# Designing a minibinder for a NUDIX domain-containing protein

The target was a NUDIX domain-containing protein from Planctomycetota, possibly just one domain of it.

Target sequence: MPSRAPKKIECIARGLAVRDGRVLLCRNIEHDLAYLPGGHVDPGETAAEALAREFTEECGLSVRVGAFLLANEHIFTQQGKPRHEWNVVFHVEHSGGAWPETVTSLESDLAFEWCEVAVLPEANFVPAPLLAWLLAGGPDAISEPADAWVSHREPD

Starting minibinder sequence: SEDEEEREARRIVRILIRIARTFLRLLKRYEDSFSFLRFLEPAFERVERRFEATATDDHKEEKREFNRVRKEIRRVLREAKERRAQ

All the structures and binding outcomes that follow were computed, and none was measured.

## 1. S33Q

We began in the binder's loop with S33Q, which was predicted to strengthen binding. Ser33 had only grazed the target's Ser151 and His152. The longer glutamine lay against the target's Arg153 and hydrogen-bonded to its backbone. The binder's Ser35 lost its hydrogen bond to the backbone of the target's Ser151, but the new attachment apparently outweighed that. This variant became the parent, the design on which the next replacements were made.

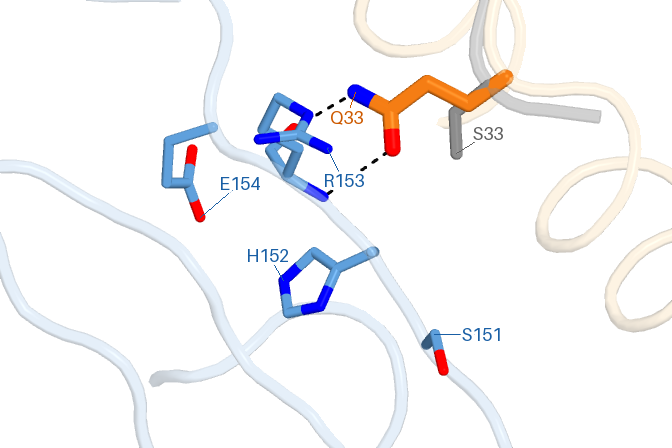
S33Q, with the old side chain in gray, the new one in orange, and the target's Ser151, His152 and Arg153 in blue. In every panel, a dashed line is a polar contact in that particular model; some don't hold up in repeat predictions, and the text doesn't count them.

## 2. F36W

F36W, in the binder's second helix, was predicted to weaken binding sharply. Phe36 had nestled among the target's Ala128, Pro129, Val150 and His152, bridging a helix and a strand. Tryptophan kept only the helix side, Ala128 and Pro129, which suggests that the bigger ring could not sit the same way. Gains elsewhere, including a salt bridge from the binder's Arg38 to the target's Asp147, did not compensate.

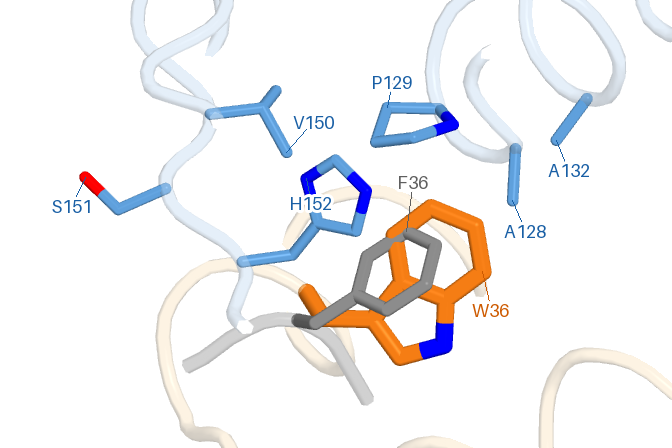
F36W beside the target's Ala128, Pro129, Val150 and His152.

## 3. Q33L

Back in the loop, the Q33L variant was predicted to bind far more weakly than the parent. Leucine leaned on the target's His152 and gave up both the packing and the backbone hydrogen bond at Arg153. The binder's Ser35 recovered its bond to the target's Ser151, to little avail. Leucine's side chain cannot form hydrogen bonds, so we can infer that glutamine's polar tip mattered along with its reach.

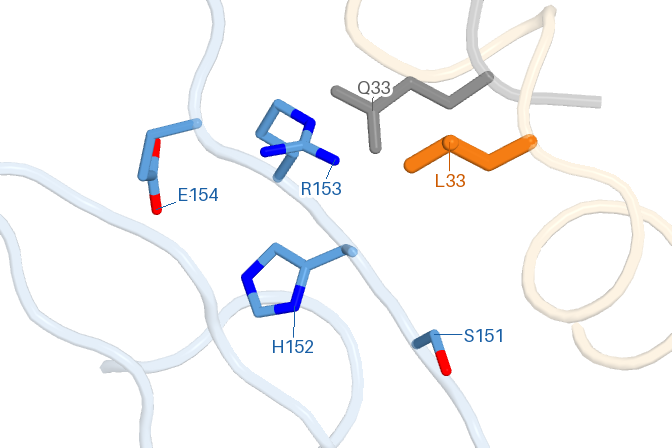
Q33L near the target's His152 and Arg153.

## 4. Y30W

In the binder's first helix, Y30W was predicted to diminish binding greatly. Tyr30 had rested against the target's Ala128, His152, Glu154 and Pro155 while hydrogen-bonding to Glu154. Tryptophan kept all those neighbors, but hydrogen-bonded to the backbone of Arg153 instead, and the binder's Ser35 again bonded to the target's Ser151. With so much retained, the contacts hardly explain the size of the drop, though the Glu154 bond may have been especially valuable.

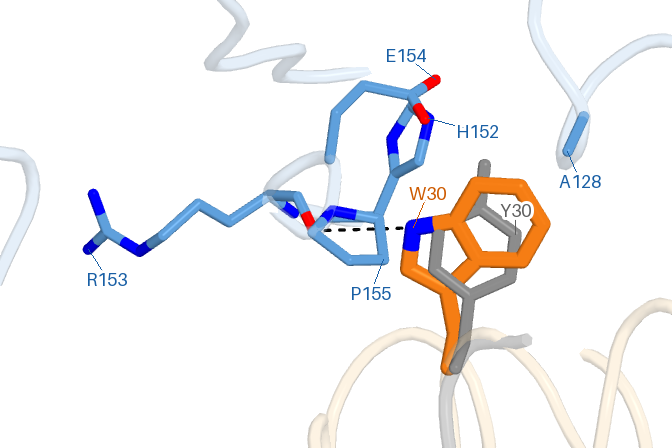
Y30W among the target's Ala128, His152, Arg153, Glu154 and Pro155.

## 5. F23Y

F23Y, earlier in the same helix, left predicted binding about the same. Tyrosine preserved the phenyl ring's contacts with the target's Ala132 and Leu135, and added a hydrogen bond to the backbone of Ala132. Why no gain? A hydroxyl must give up water to enter an interface, and the new bond perhaps only repaid that cost. The parent kept Phe23.

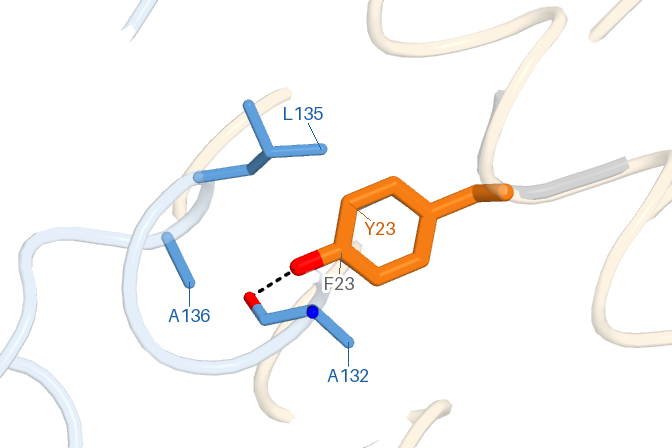
F23Y against the target's Ala132 and Leu135.

## 6. F23M

With F23M, binding was predicted to weaken a great deal. Methionine still touched the target's Leu135, but it exchanged Ala132 for Ala136. Set beside the tyrosine result, this suggests that being hydrophobic was not enough here. A flat, rigid ring probably covered this face of the target's helix better than a flexible chain could.

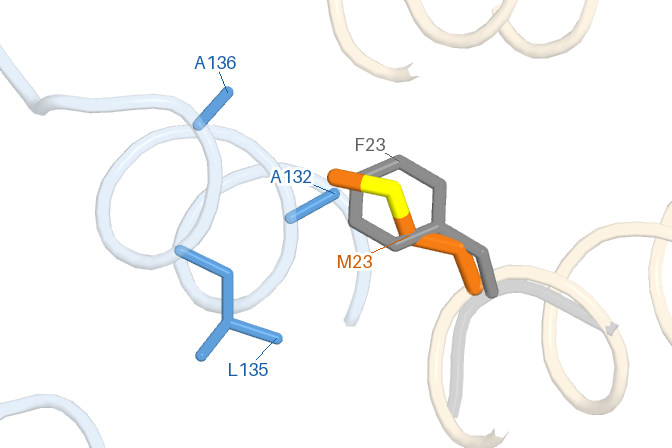
F23M with the target's Ala132, Leu135 and Ala136.

## 7. A43S

In the binder's second helix, A43S made no appreciable difference to predicted binding. Alanine had only brushed the target's Ala136, and serine did likewise. Adding a hydroxyl lengthens the side chain very little, so presumably both were too short to contribute much. Ala43 stayed in the parent.

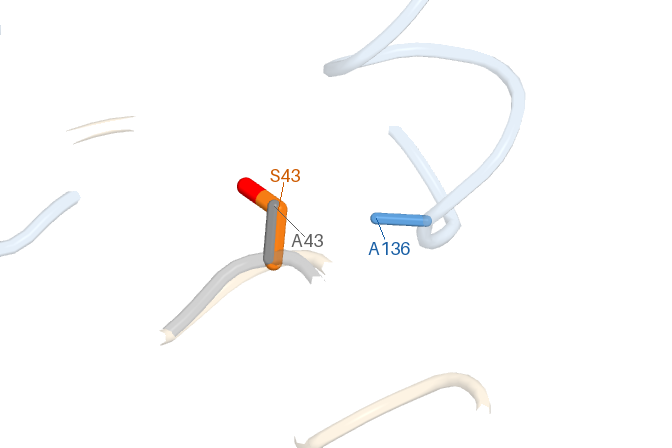
A43S opposite the target's Ala136.

## 8. F36A

The F36A variant was predicted to bind much more weakly. Removing the ring left only the target's His152 in contact, with Ala128, Pro129 and Val150 all lost. The neighbors rearranged too: the binder's Phe39 and Leu40 settled against the target's Ala132, while its Phe23 let go of that residue and its Arg46 stopped resting on the target's Ala141. It seems the ring had both filled its own site and helped seat the rest of the binder.

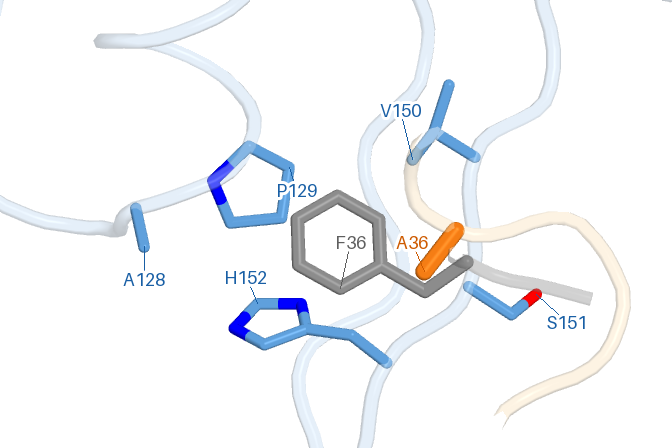
F36A facing the target's Ala128, Pro129, Val150 and His152.

## 9. Y30N

Y30N was predicted to weaken binding severely. Asparagine formed a hydrogen bond to the target's His152, but lost the bond to Glu154 and all the packing that tyrosine had supplied. A short amide offers much less surface than an aromatic ring, and its polar contact was apparently a poor substitute.

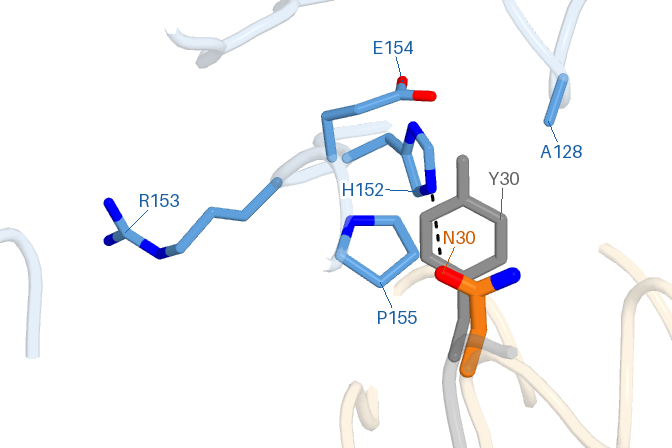
Y30N near the target's Ala128, His152, Glu154 and Pro155.

## 10. Y30E

For Y30E, the prediction was greatly diminished binding. The variant could not be placed reliably on the target, so we have no new contacts to read. On chemical grounds, it removed the ring and put a negative charge where tyrosine had bonded to the target's Glu154, itself negative. Repulsion may therefore have compounded the loss of packing.

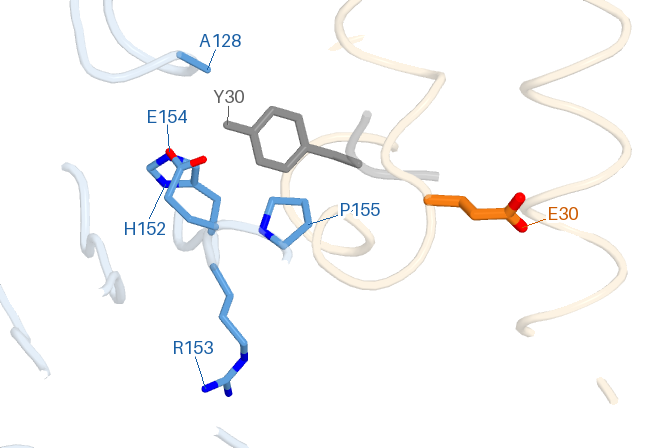
Y30E laid onto the parent's pose, with the target's Ala128, His152, Glu154 and Pro155.

## 11. Y30R

Y30R brought the opposite charge, and was predicted to bind far more weakly than the parent. Arginine could in principle pair with the target's Glu154, yet no trustworthy bound arrangement emerged. Since both charges fared badly, repulsion cannot be the whole story at this position. More likely, the site depended on tyrosine's particular shape and the placement of its hydroxyl.

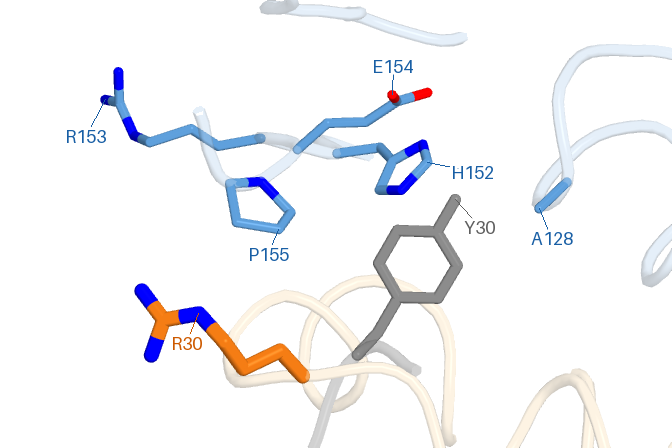
Y30R with the target's Ala128, His152, Glu154 and Pro155.

## 12. R46E

Farther along the binder's second helix, R46E was predicted to diminish binding substantially. Arg46 had lain against the target's Ala141 and hydrogen-bonded to its backbone, whereas glutamate found no lasting partner. It is shorter, cannot donate a hydrogen bond to a backbone carbonyl, and may have been repelled by the target's nearby Asp140. The binder's Thr22 also lost touch with the target's Leu135, and new contacts, such as the binder's Phe39 with the target's Ile142, did not restore the balance.

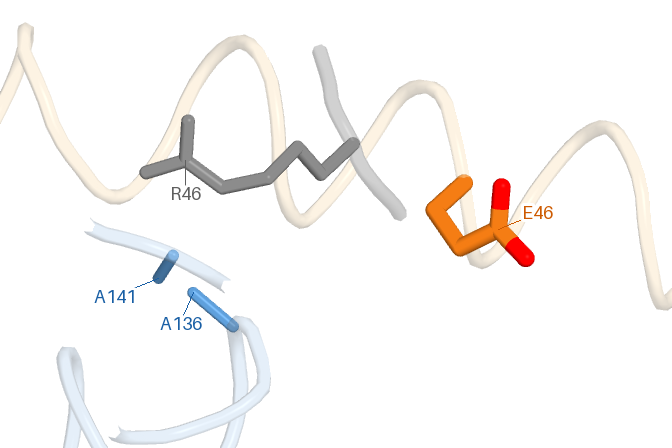
R46E near the target's Ala136 and Ala141.

## 13. F36T

Predicted binding was much weaker with F36T. Threonine merely skimmed the target's Val150, Ser151 and His152, and no longer reached Ala128 or Pro129. As with alanine, the binder's Phe23 and Arg46 lost their packing, while its Phe39 gained contact with the target's Ala132. Both smaller residues and a larger one had now done badly, which points to a site closely matched to phenylalanine.

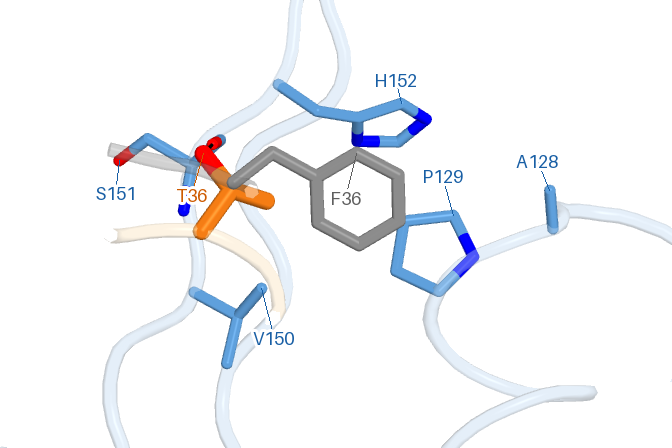
F36T beside the target's Ala128, Pro129, Val150, Ser151 and His152.

## 14. Y30P

The Y30P replacement was predicted to weaken binding drastically, and it left the binder's position on the target uncertain. Proline offers neither an aromatic ring nor a hydroxyl for the target's Glu154. It also lacks the backbone NH that helices rely on, so it may have distorted the end of the binder's first helix, although the contacts cannot tell us.

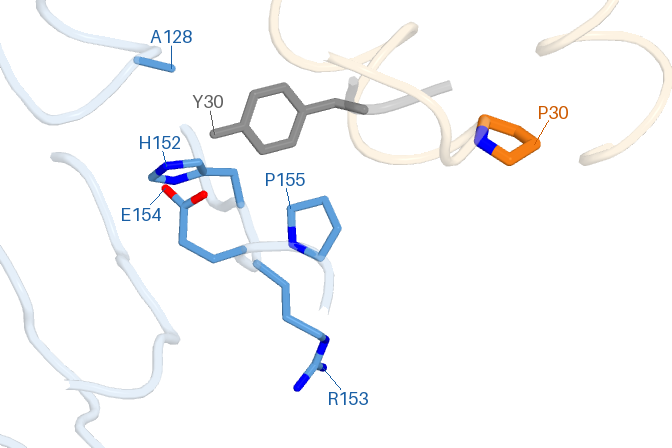
Y30P laid onto the parent's pose, with the target's Ala128, His152, Glu154 and Pro155.

## 15. R46Y

With R46Y, the binder was predicted to bind much more weakly. Tyrosine lay against the target's Ala136 and Gly137, abandoning both the packing and the backbone hydrogen bond at Ala141. Added contacts from the binder's Gln33 and Phe39 did not offset this. Glutamate had also lost Ala141, so arginine's long, flexible, positively charged side chain was probably what suited this spot.

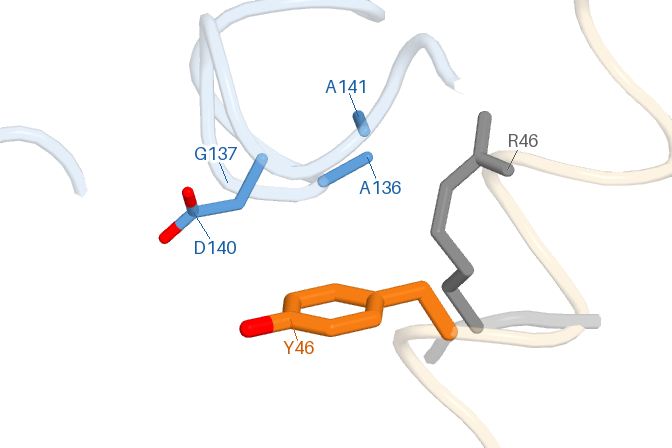
R46Y with the target's Ala136, Gly137, Asp140 and Ala141.

## 16. A43Q

A43Q was predicted to boost binding. Where alanine and serine had only brushed the target's Ala136, glutamine rested against it, and the binder's Val47, one helical turn away, joined in. No new hydrogen bond appeared, so the likely benefit was a side chain long enough to close the gap. This variant, carrying Gln33 and Gln43, became the parent.

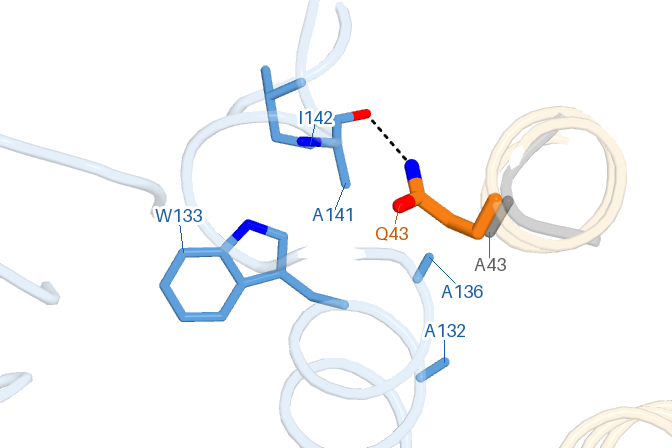
A43Q near the target's Ala132, Trp133, Ala136 and Ile142.

## 17. E31Q

E31Q, in the binder's loop, left predicted binding essentially unchanged. Neither glutamate nor glutamine made a persistent contact with the target. The replacement removed a charge while keeping the size, and that charge apparently mattered little away from the interface. The parent retained Glu31.

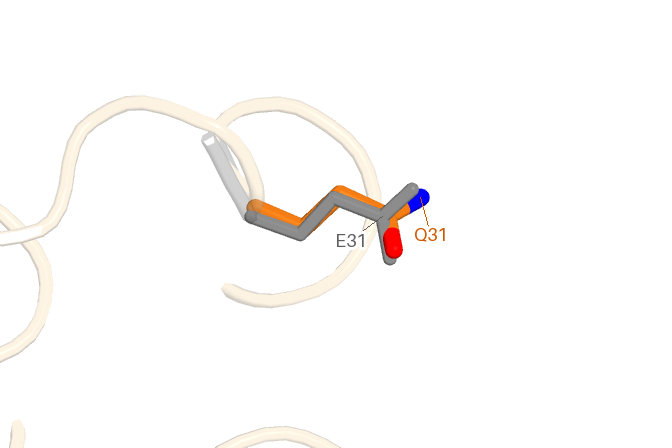
E31Q, with no target residue close enough to be drawn.

## 18. R29K

The R29K variant was predicted to bind about as tightly as the parent. Like arginine, lysine at this position in the binder's first helix formed a salt bridge with the target's Glu154 and lay against Pro155. Either long, positively charged side chain seemed able to do the job, and Arg29 was kept.

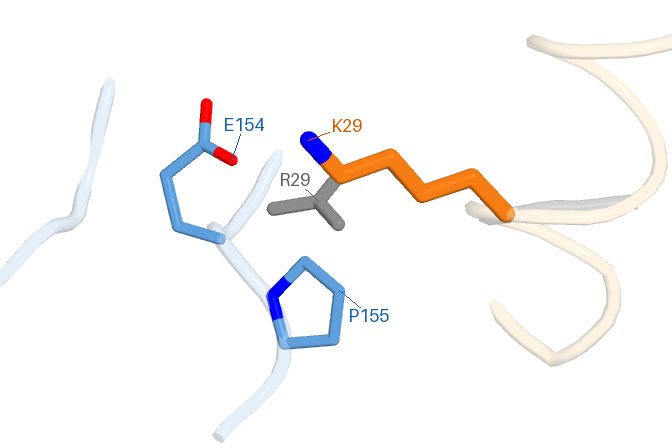
R29K beside the target's Glu154 and Pro155.

## The final design

The best design overall was S33Q/A43Q. It was predicted to bind far more tightly than the starting design, and its interface was modelled with confidence.

Final sequence: SEDEEEREARRIVRILIRIARTFLRLLKRYEDQFSFLRFLEPQFERVERRFEATATDDHKEEKREFNRVRKEIRRVLREAKERRAQ

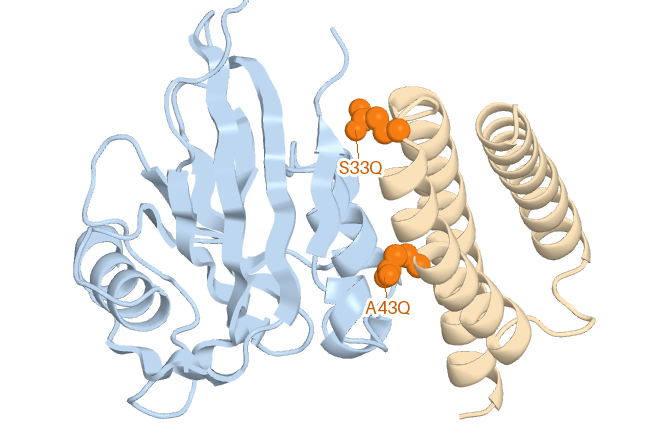
The whole final complex, with the target in pale blue, the binder in pale orange, and the side chains that differ from the start as orange spheres.

So what did this target want? Above all, the predictions favored well-fitted aromatic rings on the binder. Phe36 bridged the target's Ala128 and Pro129 to Val150 and His152, while Tyr30 combined packing with a hydrogen bond to the target's Glu154. Neither tolerated any replacement tried. Position 23, over the target's Ala132, accepted phenylalanine or tyrosine. The binder's Ile15, Ile19, Thr22 and Phe39 supplied further packing, but were never varied.

Around those rings, the predictions favored long polar side chains: Gln33 to reach the backbone of the target's Arg153, Gln43 to meet Ala136, and arginine or lysine at 29 to pair with Glu154. They also favored Arg46 against the target's Ala141, although its hydrogen bond was absent from the final model.

They argued against enlarging or removing the rings at binder positions 30 and 36, against methionine at 23 or leucine at 33, and against glutamate or tyrosine at 46. New contacts alone were no guarantee of tighter predicted binding: both replacements that helped came where a small side chain had scarcely reached the target.